# Fitting a minibinder around a proline

A proline sits in a helix at the center of this binding site, with tyrosines on either side. The target is a DUF4440 domain-containing protein from Cytophagales, and the binder is a 69-residue design with two helices. Every structure and binding effect here is computed rather than measured.

Target: MNYFKMKEYLLLLLLSVFSYNLSFAQNNSEKEIRRLELIEKEAMLKGDTTALYKIWHPKYVVNNPYGVVVTIPQISYLIKTGKIDYSSFDREIEKITFIDNVCIVMGKETTTPQNATENAGNIVVRRYTHTWMKNKNVWSLVARQASIFN

Starting binder: MRRSAASEEAYEAFLRFLERNESLLAALLELSPGGTPESRKEYRKLQKKLDKLYDKYYDEFRERERKRE

Each mutant is made from the best binder so far, the incumbent, and compared with it.

## Ala10Tyr/Glu12Lys/Phe14Met

Problem: Binder Ala10 grazes target Tyr53, Glu12 has no steady partner, and Phe14 contacts target Tyr53, Ile72, Pro73 and Ser76. How does the mutant's affinity compare?

Solution: Predicted affinity is higher, making this the incumbent. Tyr10 packs against target Tyr53, perhaps outweighing lost contacts, while Met14 keeps Tyr53 and Pro73.

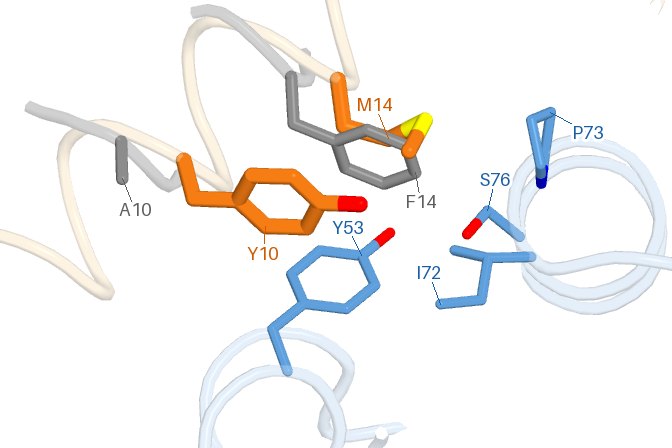
Phe14Met and Ala10Tyr (old side chains gray, new orange) beside target Tyr53 and Pro73 (blue). Here and below, any dashes link polar atoms that lie close in one sampled model; the description keeps to bonds found in a majority of the models.

## Tyr10Phe/Tyr54His/Tyr58Phe

Problem: Binder Tyr10 contacts target Tyr53, while Tyr58 touches target Pro58 and Tyr54 hydrogen-bonds to its backbone. What do these mutations do to affinity?

Solution: They sharply lower predicted affinity. Both phenylalanines keep their packing, but binder His54 and Gln47 lose hydrogen bonds to the target backbone, the likely cost.

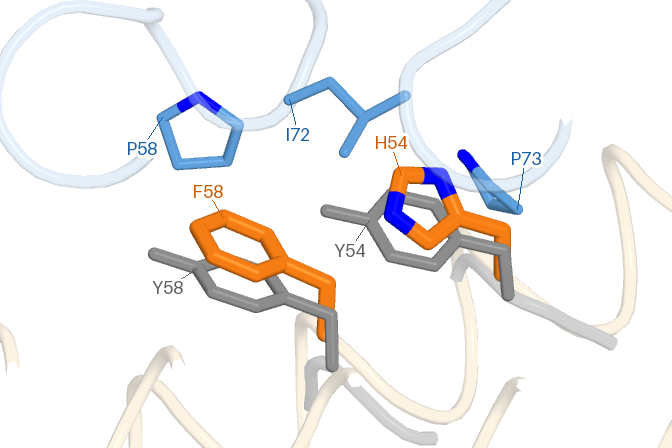
Tyr54His and Tyr58Phe beside target Pro58 and Pro73.

## Ser7Tyr/Leu25Phe/Tyr43Leu

Problem: Binder Ser7 touches target Lys54, Leu25 covers target Pro73, Gln74 and Tyr77, and Tyr43 hydrogen-bonds to target Val69 and Gln74. Is affinity gained or lost?

Solution: Much predicted affinity is lost, and no reliable pose emerges. Crowding and leucine's inability to replace those hydrogen bonds are possible causes.

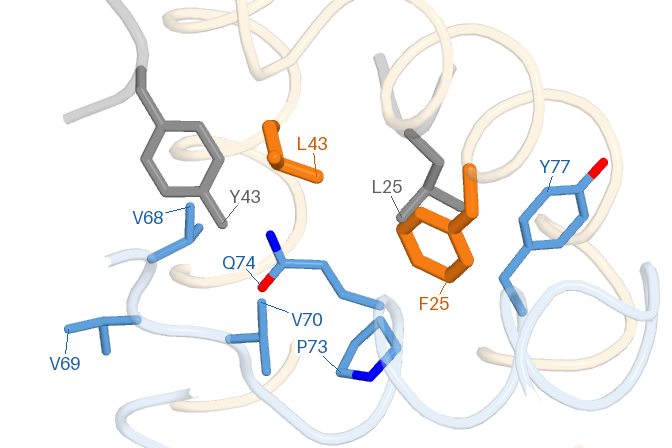
Leu25Phe and Tyr43Leu beside target Val69, Gln74 and Tyr77.

## Leu18Met/Glu22Gly/Gln47Glu

Problem: Binder Leu18 covers target Pro73, Ser76 and Tyr77, Glu22 touches that tyrosine, and Gln47 hydrogen-bonds to target Val69 and Gln74. Should these mutations enhance or reduce affinity?

Solution: A large reduction is expected. Met18 leaves target Pro73, Gly22 barely reaches Tyr77, and Glu47 loses both bonds, probably because it lacks glutamine's hydrogen-bond donor.

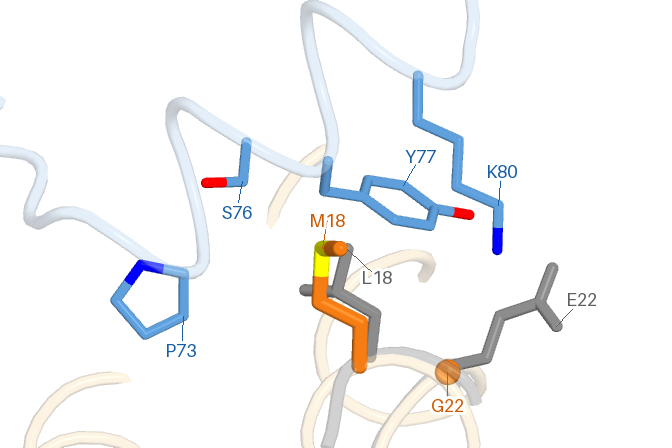
Leu18Met and Glu22Gly beside target Pro73 and Tyr77.

## Ser7Ala/Glu9Tyr/Pro33His

Problem: Of these binder residues, only Ser7 has a steady partner, target Lys54. How does affinity compare after mutation?

Solution: Predicted affinity is comparable, so the incumbent stays. Ala7 keeps that contact, suggesting the hydroxyl is dispensable, and the others remain unengaged.

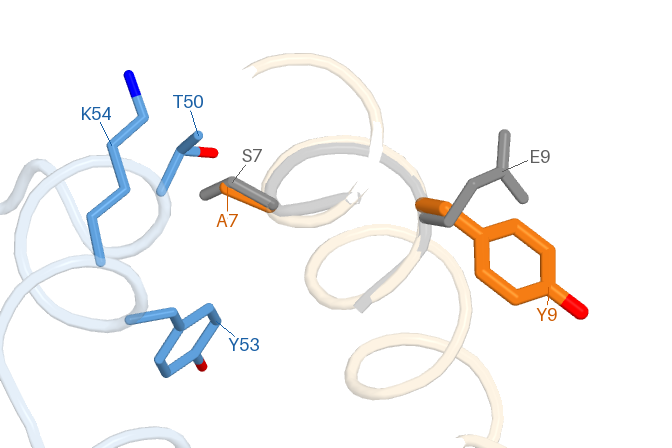
Ser7Ala and Glu9Tyr with target Tyr53 and Lys54.

## Ser7Phe/Phe17Ile/Asp51Lys

Problem: Binder Ser7 and Phe17 meet target Lys54 and Pro73 respectively, while Asp51 grazes target Thr71. What happens to affinity?

Solution: Predicted affinity falls steeply, and the binder's placement is uncertain. Phe7 may be too bulky, or the target proline may need its aromatic partner.

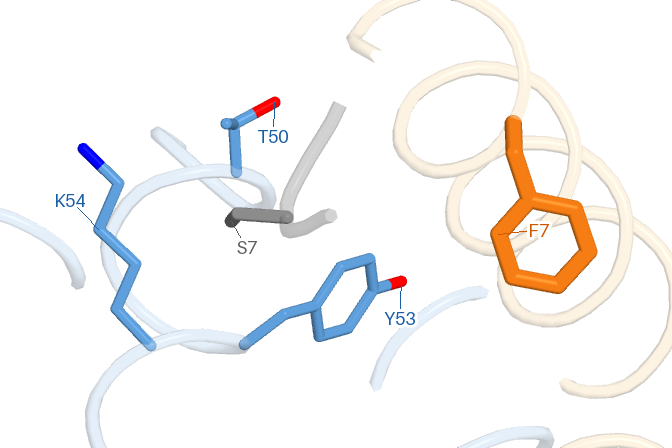
Ser7Phe, laid onto the incumbent's pose, beside target Tyr53 and Lys54.

## Leu18Arg/Leu28Val/Leu29Phe

Problem: Binder Leu18 covers target Pro73, Ser76 and Tyr77, Leu28 meets target Gln74, and Leu29 meets target Leu78 and Lys83. Does the mutant gain affinity or lose it?

Solution: It is predicted to lose heavily. Arg18 hydrogen-bonds to target Ser76 but approaches Lys80, suggesting charge repulsion. Val28 barely reaches target Gln74, while Phe29 adds Tyr77.

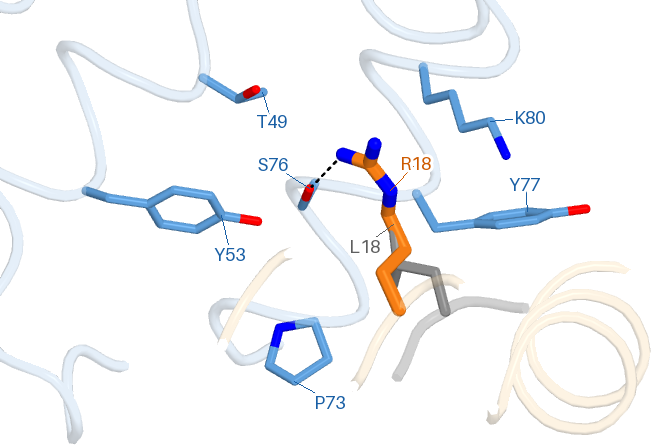
Leu18Arg beside target Ser76 and Lys80.

## Leu18Asn/Glu22Trp/Leu29Gln

Problem: Binder Leu18, Glu22 and Leu29 line the target from Pro73 past Tyr77 to Lys83. Should replacing them enhance or reduce affinity?

Solution: Neither is expected, and the incumbent stays. Asn18 hydrogen-bonds to target Pro73's backbone, Trp22 covers target Tyr77 and Thr81, and Gln29 trades target Lys83 for Tyr77. Gains plausibly offset losses.

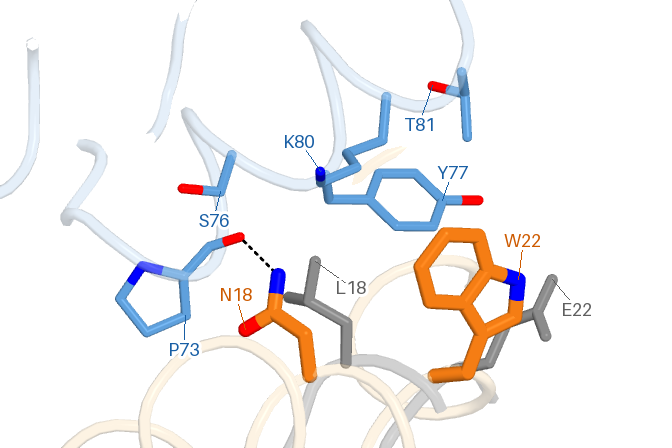
Leu18Asn and Glu22Trp beside target Pro73, Tyr77 and Thr81.

## Ser4Asp/Ser7Ala/Tyr11Gly

Problem: Binder Ser4 grazes target Lys54, Ser7 rests against it, and Tyr11 contacts target Tyr53. How does the mutant's affinity compare?

Solution: Predicted affinity is higher, and this becomes the incumbent. Asp4 forms a salt bridge with target Lys54, and Ala7 adds Tyr53, which Gly11 nearly abandons. The charge pair is a likely contributor, though it is not tested alone.

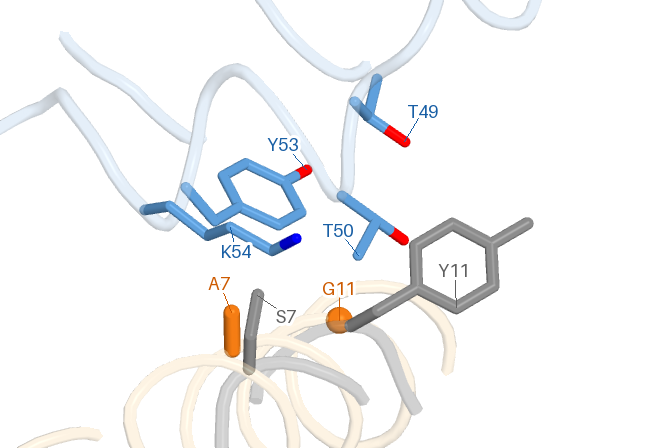
Ser7Ala and Tyr11Gly beside target Tyr53 and Lys54.

## Tyr10Ile/Leu50Thr/Tyr58Val

Problem: Binder Tyr10 contacts target Tyr53 and Ile72, while Leu50 and Tyr58 meet target Gln74 and Pro58 respectively. What do smaller replacements do to affinity?

Solution: They greatly lower predicted affinity, leaving no dependable pose. All three are beta-branched, which may weaken the helices as well as shorten their reach.

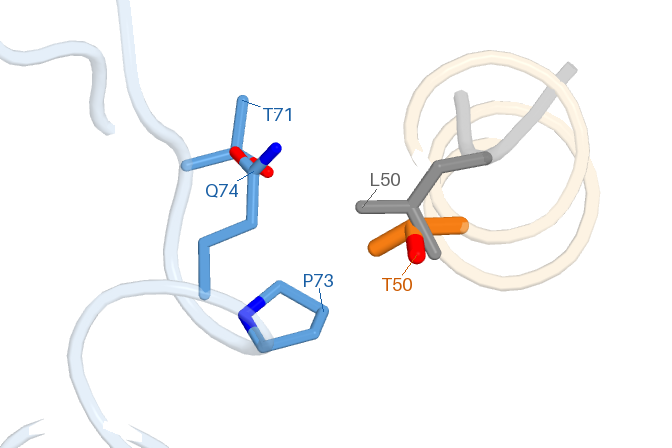
Leu50Thr beside target Pro73 and Gln74.

## Glu22Ala/Leu25His/Ser32Lys

Problem: Binder Glu22 touches target Tyr77, Leu25 covers target Pro73, Gln74 and Tyr77, and Ser32 grazes target Tyr66 and Val68. Is affinity gained or lost?

Solution: The mutant loses predicted affinity. Ala22 barely reaches target Tyr77, and Lys32 has no steady partner. His25 keeps leucine's contacts but may be too polar for them.

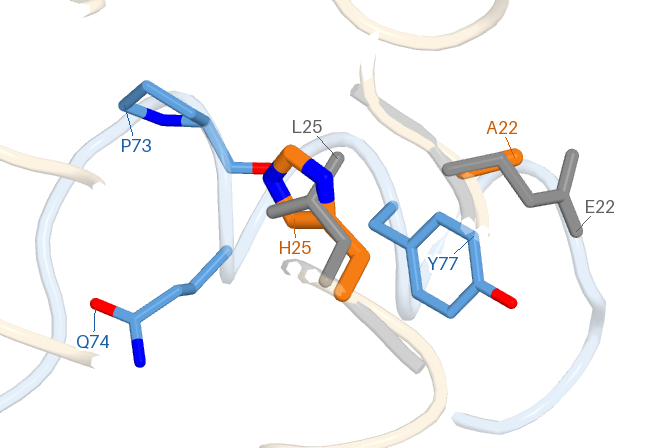
Leu25His and Glu22Ala beside target Pro73 and Tyr77.

## Ala26Glu/Tyr54Leu/Tyr57Phe

Problem: Binder Ala26 grazes target Tyr77, Tyr54 hydrogen-bonds to target Pro58, and Tyr57 is unengaged. Should affinity be enhanced or reduced?

Solution: A reduction is expected. Glu26 gains a hydrogen bond to target Tyr77, but Leu54 cannot bond to Pro58, again suggesting that the tyrosine hydroxyl matters.

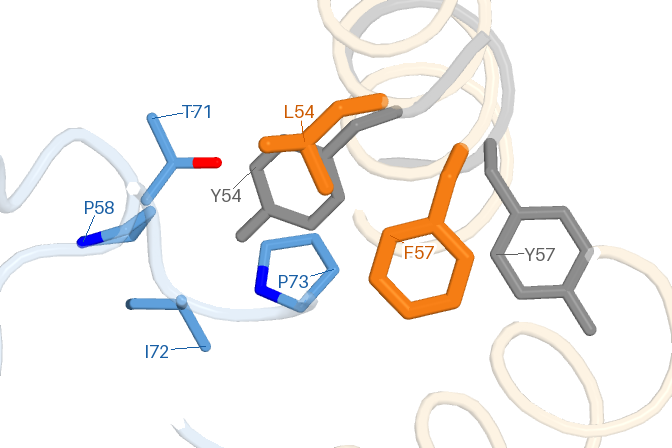
Tyr54Leu and Tyr57Phe with target Pro58 and Pro73.

## Arg3Phe/Ala7Ile/Met14Arg

Problem: Binder Arg3 hydrogen-bonds to target Lys54's backbone, Ala7 touches target Tyr53 and Lys54, and Met14 spans target Tyr53, Pro73 and Ser76. How does the mutant compare?

Solution: Predicted affinity is far lower. The backbone bond and binder Asp4's salt bridge vanish, Ile7 loses target Tyr53, and Arg14 trades Pro73 and Ser76 for Ile72. Added bulk may displace this helix.

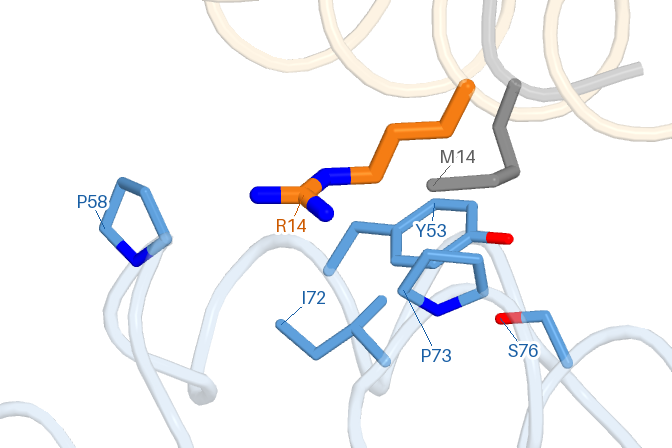
Met14Arg beside target Tyr53, Ile72 and Pro73.

## Met14Tyr/Ala26Trp/Tyr58Met

Problem: Binder Met14 spans target Tyr53, Pro73 and Ser76, Ala26 grazes target Tyr77, and Tyr58 meets target Pro58. Does the mutant gain affinity or lose it?

Solution: A large loss is predicted. Trp26 packs against target Tyr77, but Tyr14 leaves Pro73 and Met58 leaves Pro58. Binder Asp4's salt bridge also breaks, suggesting a shifted helix.

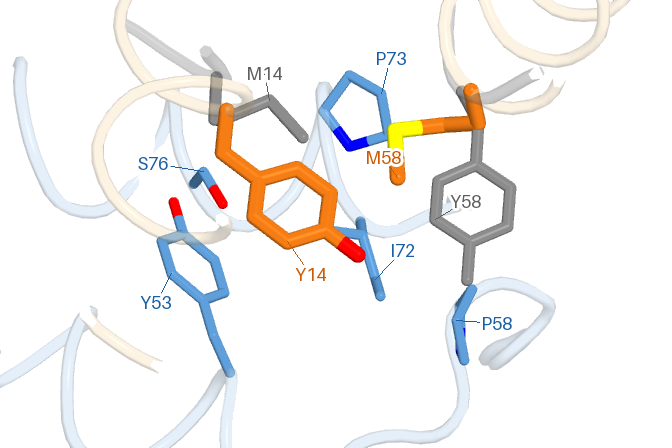
Met14Tyr and Tyr58Met beside target Tyr53, Pro58 and Pro73.

## Glu22Asn/Leu29Asp/Tyr58Leu

Problem: Binder Glu22 touches target Tyr77, Leu29 meets target Leu78 and Lys83, and Tyr58 meets target Pro58. Should these mutations enhance or reduce affinity?

Solution: Neither is expected, so the incumbent stays. Asp29 forms a salt bridge with target Lys83, perhaps offsetting Asn22's fainter contact, and Leu58 still reaches target Pro58.

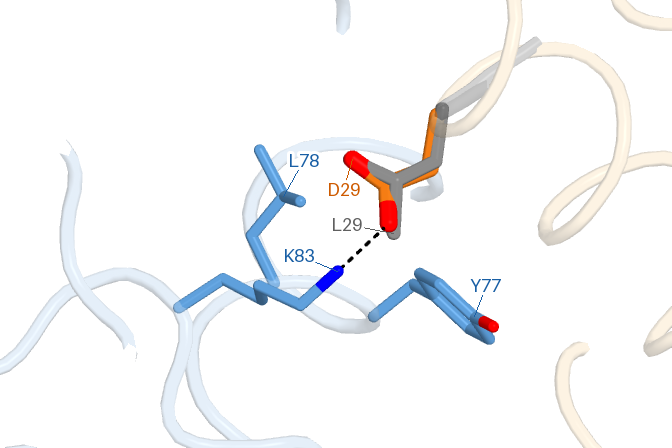
Leu29Asp beside target Leu78 and Lys83.

## Phe17Leu/Leu29Trp/Tyr58Ile

Problem: Binder Phe17 and Tyr58 rest on target Pro73 and Pro58 respectively, and Leu29 on target Leu78 and Lys83. What happens to affinity?

Solution: Predicted affinity drops sharply. Without a trustworthy pose, contacts cannot explain why, though both target prolines lose an aromatic partner.

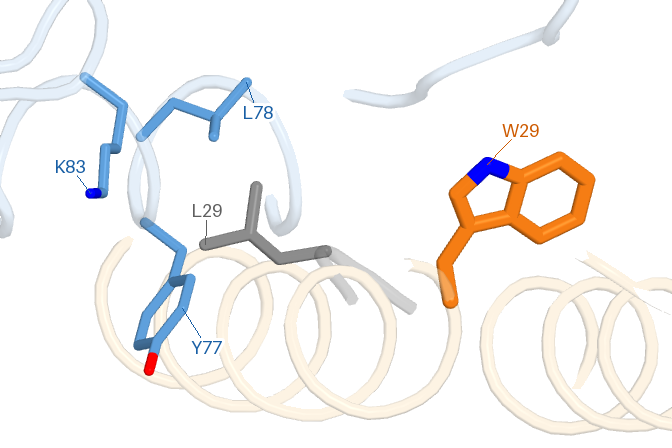
Leu29Trp, laid onto the incumbent's pose, beside target Leu78 and Lys83.

## What the predictions favor

The best design carries Ser4Asp/Ser7Ala/Ala10Tyr/Tyr11Gly/Glu12Lys/Phe14Met. Its interface is confidently modelled, and its predicted binding is far better than the starting binder's.

Final binder: MRRDAAAEEYGKAMLRFLERNESLLAALLELSPGGTPESRKEYRKLQKKLDKLYDKYYDEFRERERKRE

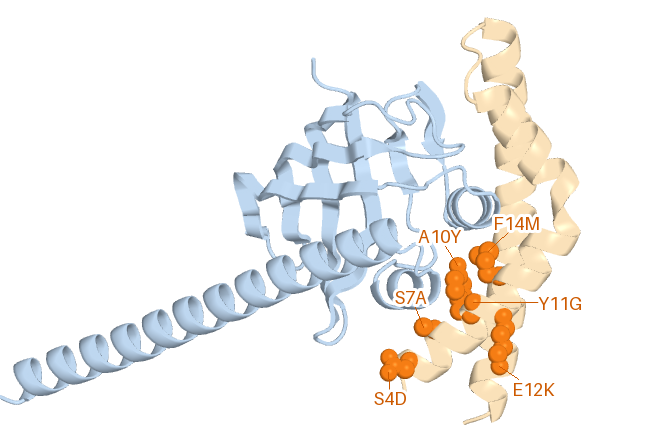
The final complex, with the target pale blue, the binder pale orange and mutated side chains as orange spheres.

Because mutations come in groups, individual preferences are inferences. On the binder's first helix, the predictions favor an acidic residue at 4 and a small one at 7 beside target Lys54, and an aromatic at 10 against target Tyr53. Around target Pro73 they favor nonpolar packing from binder Met14, Phe17, Leu18 and Leu25, although a hydrogen-bonding Asn18 is tolerated in one combination.

On the second helix, they favor keeping Tyr43, Gln47 and Tyr54, which hydrogen-bond to the target backbone at Val69 and Pro58. Binder positions 22 and 29 accept some polar replacements, and 58 accepts leucine as well as tyrosine.

They disfavor bulk at binder position 7, arginine at 14 or 18, tyrosine at 14, rings at 25 or 29, and giving up those backbone hydrogen bonds.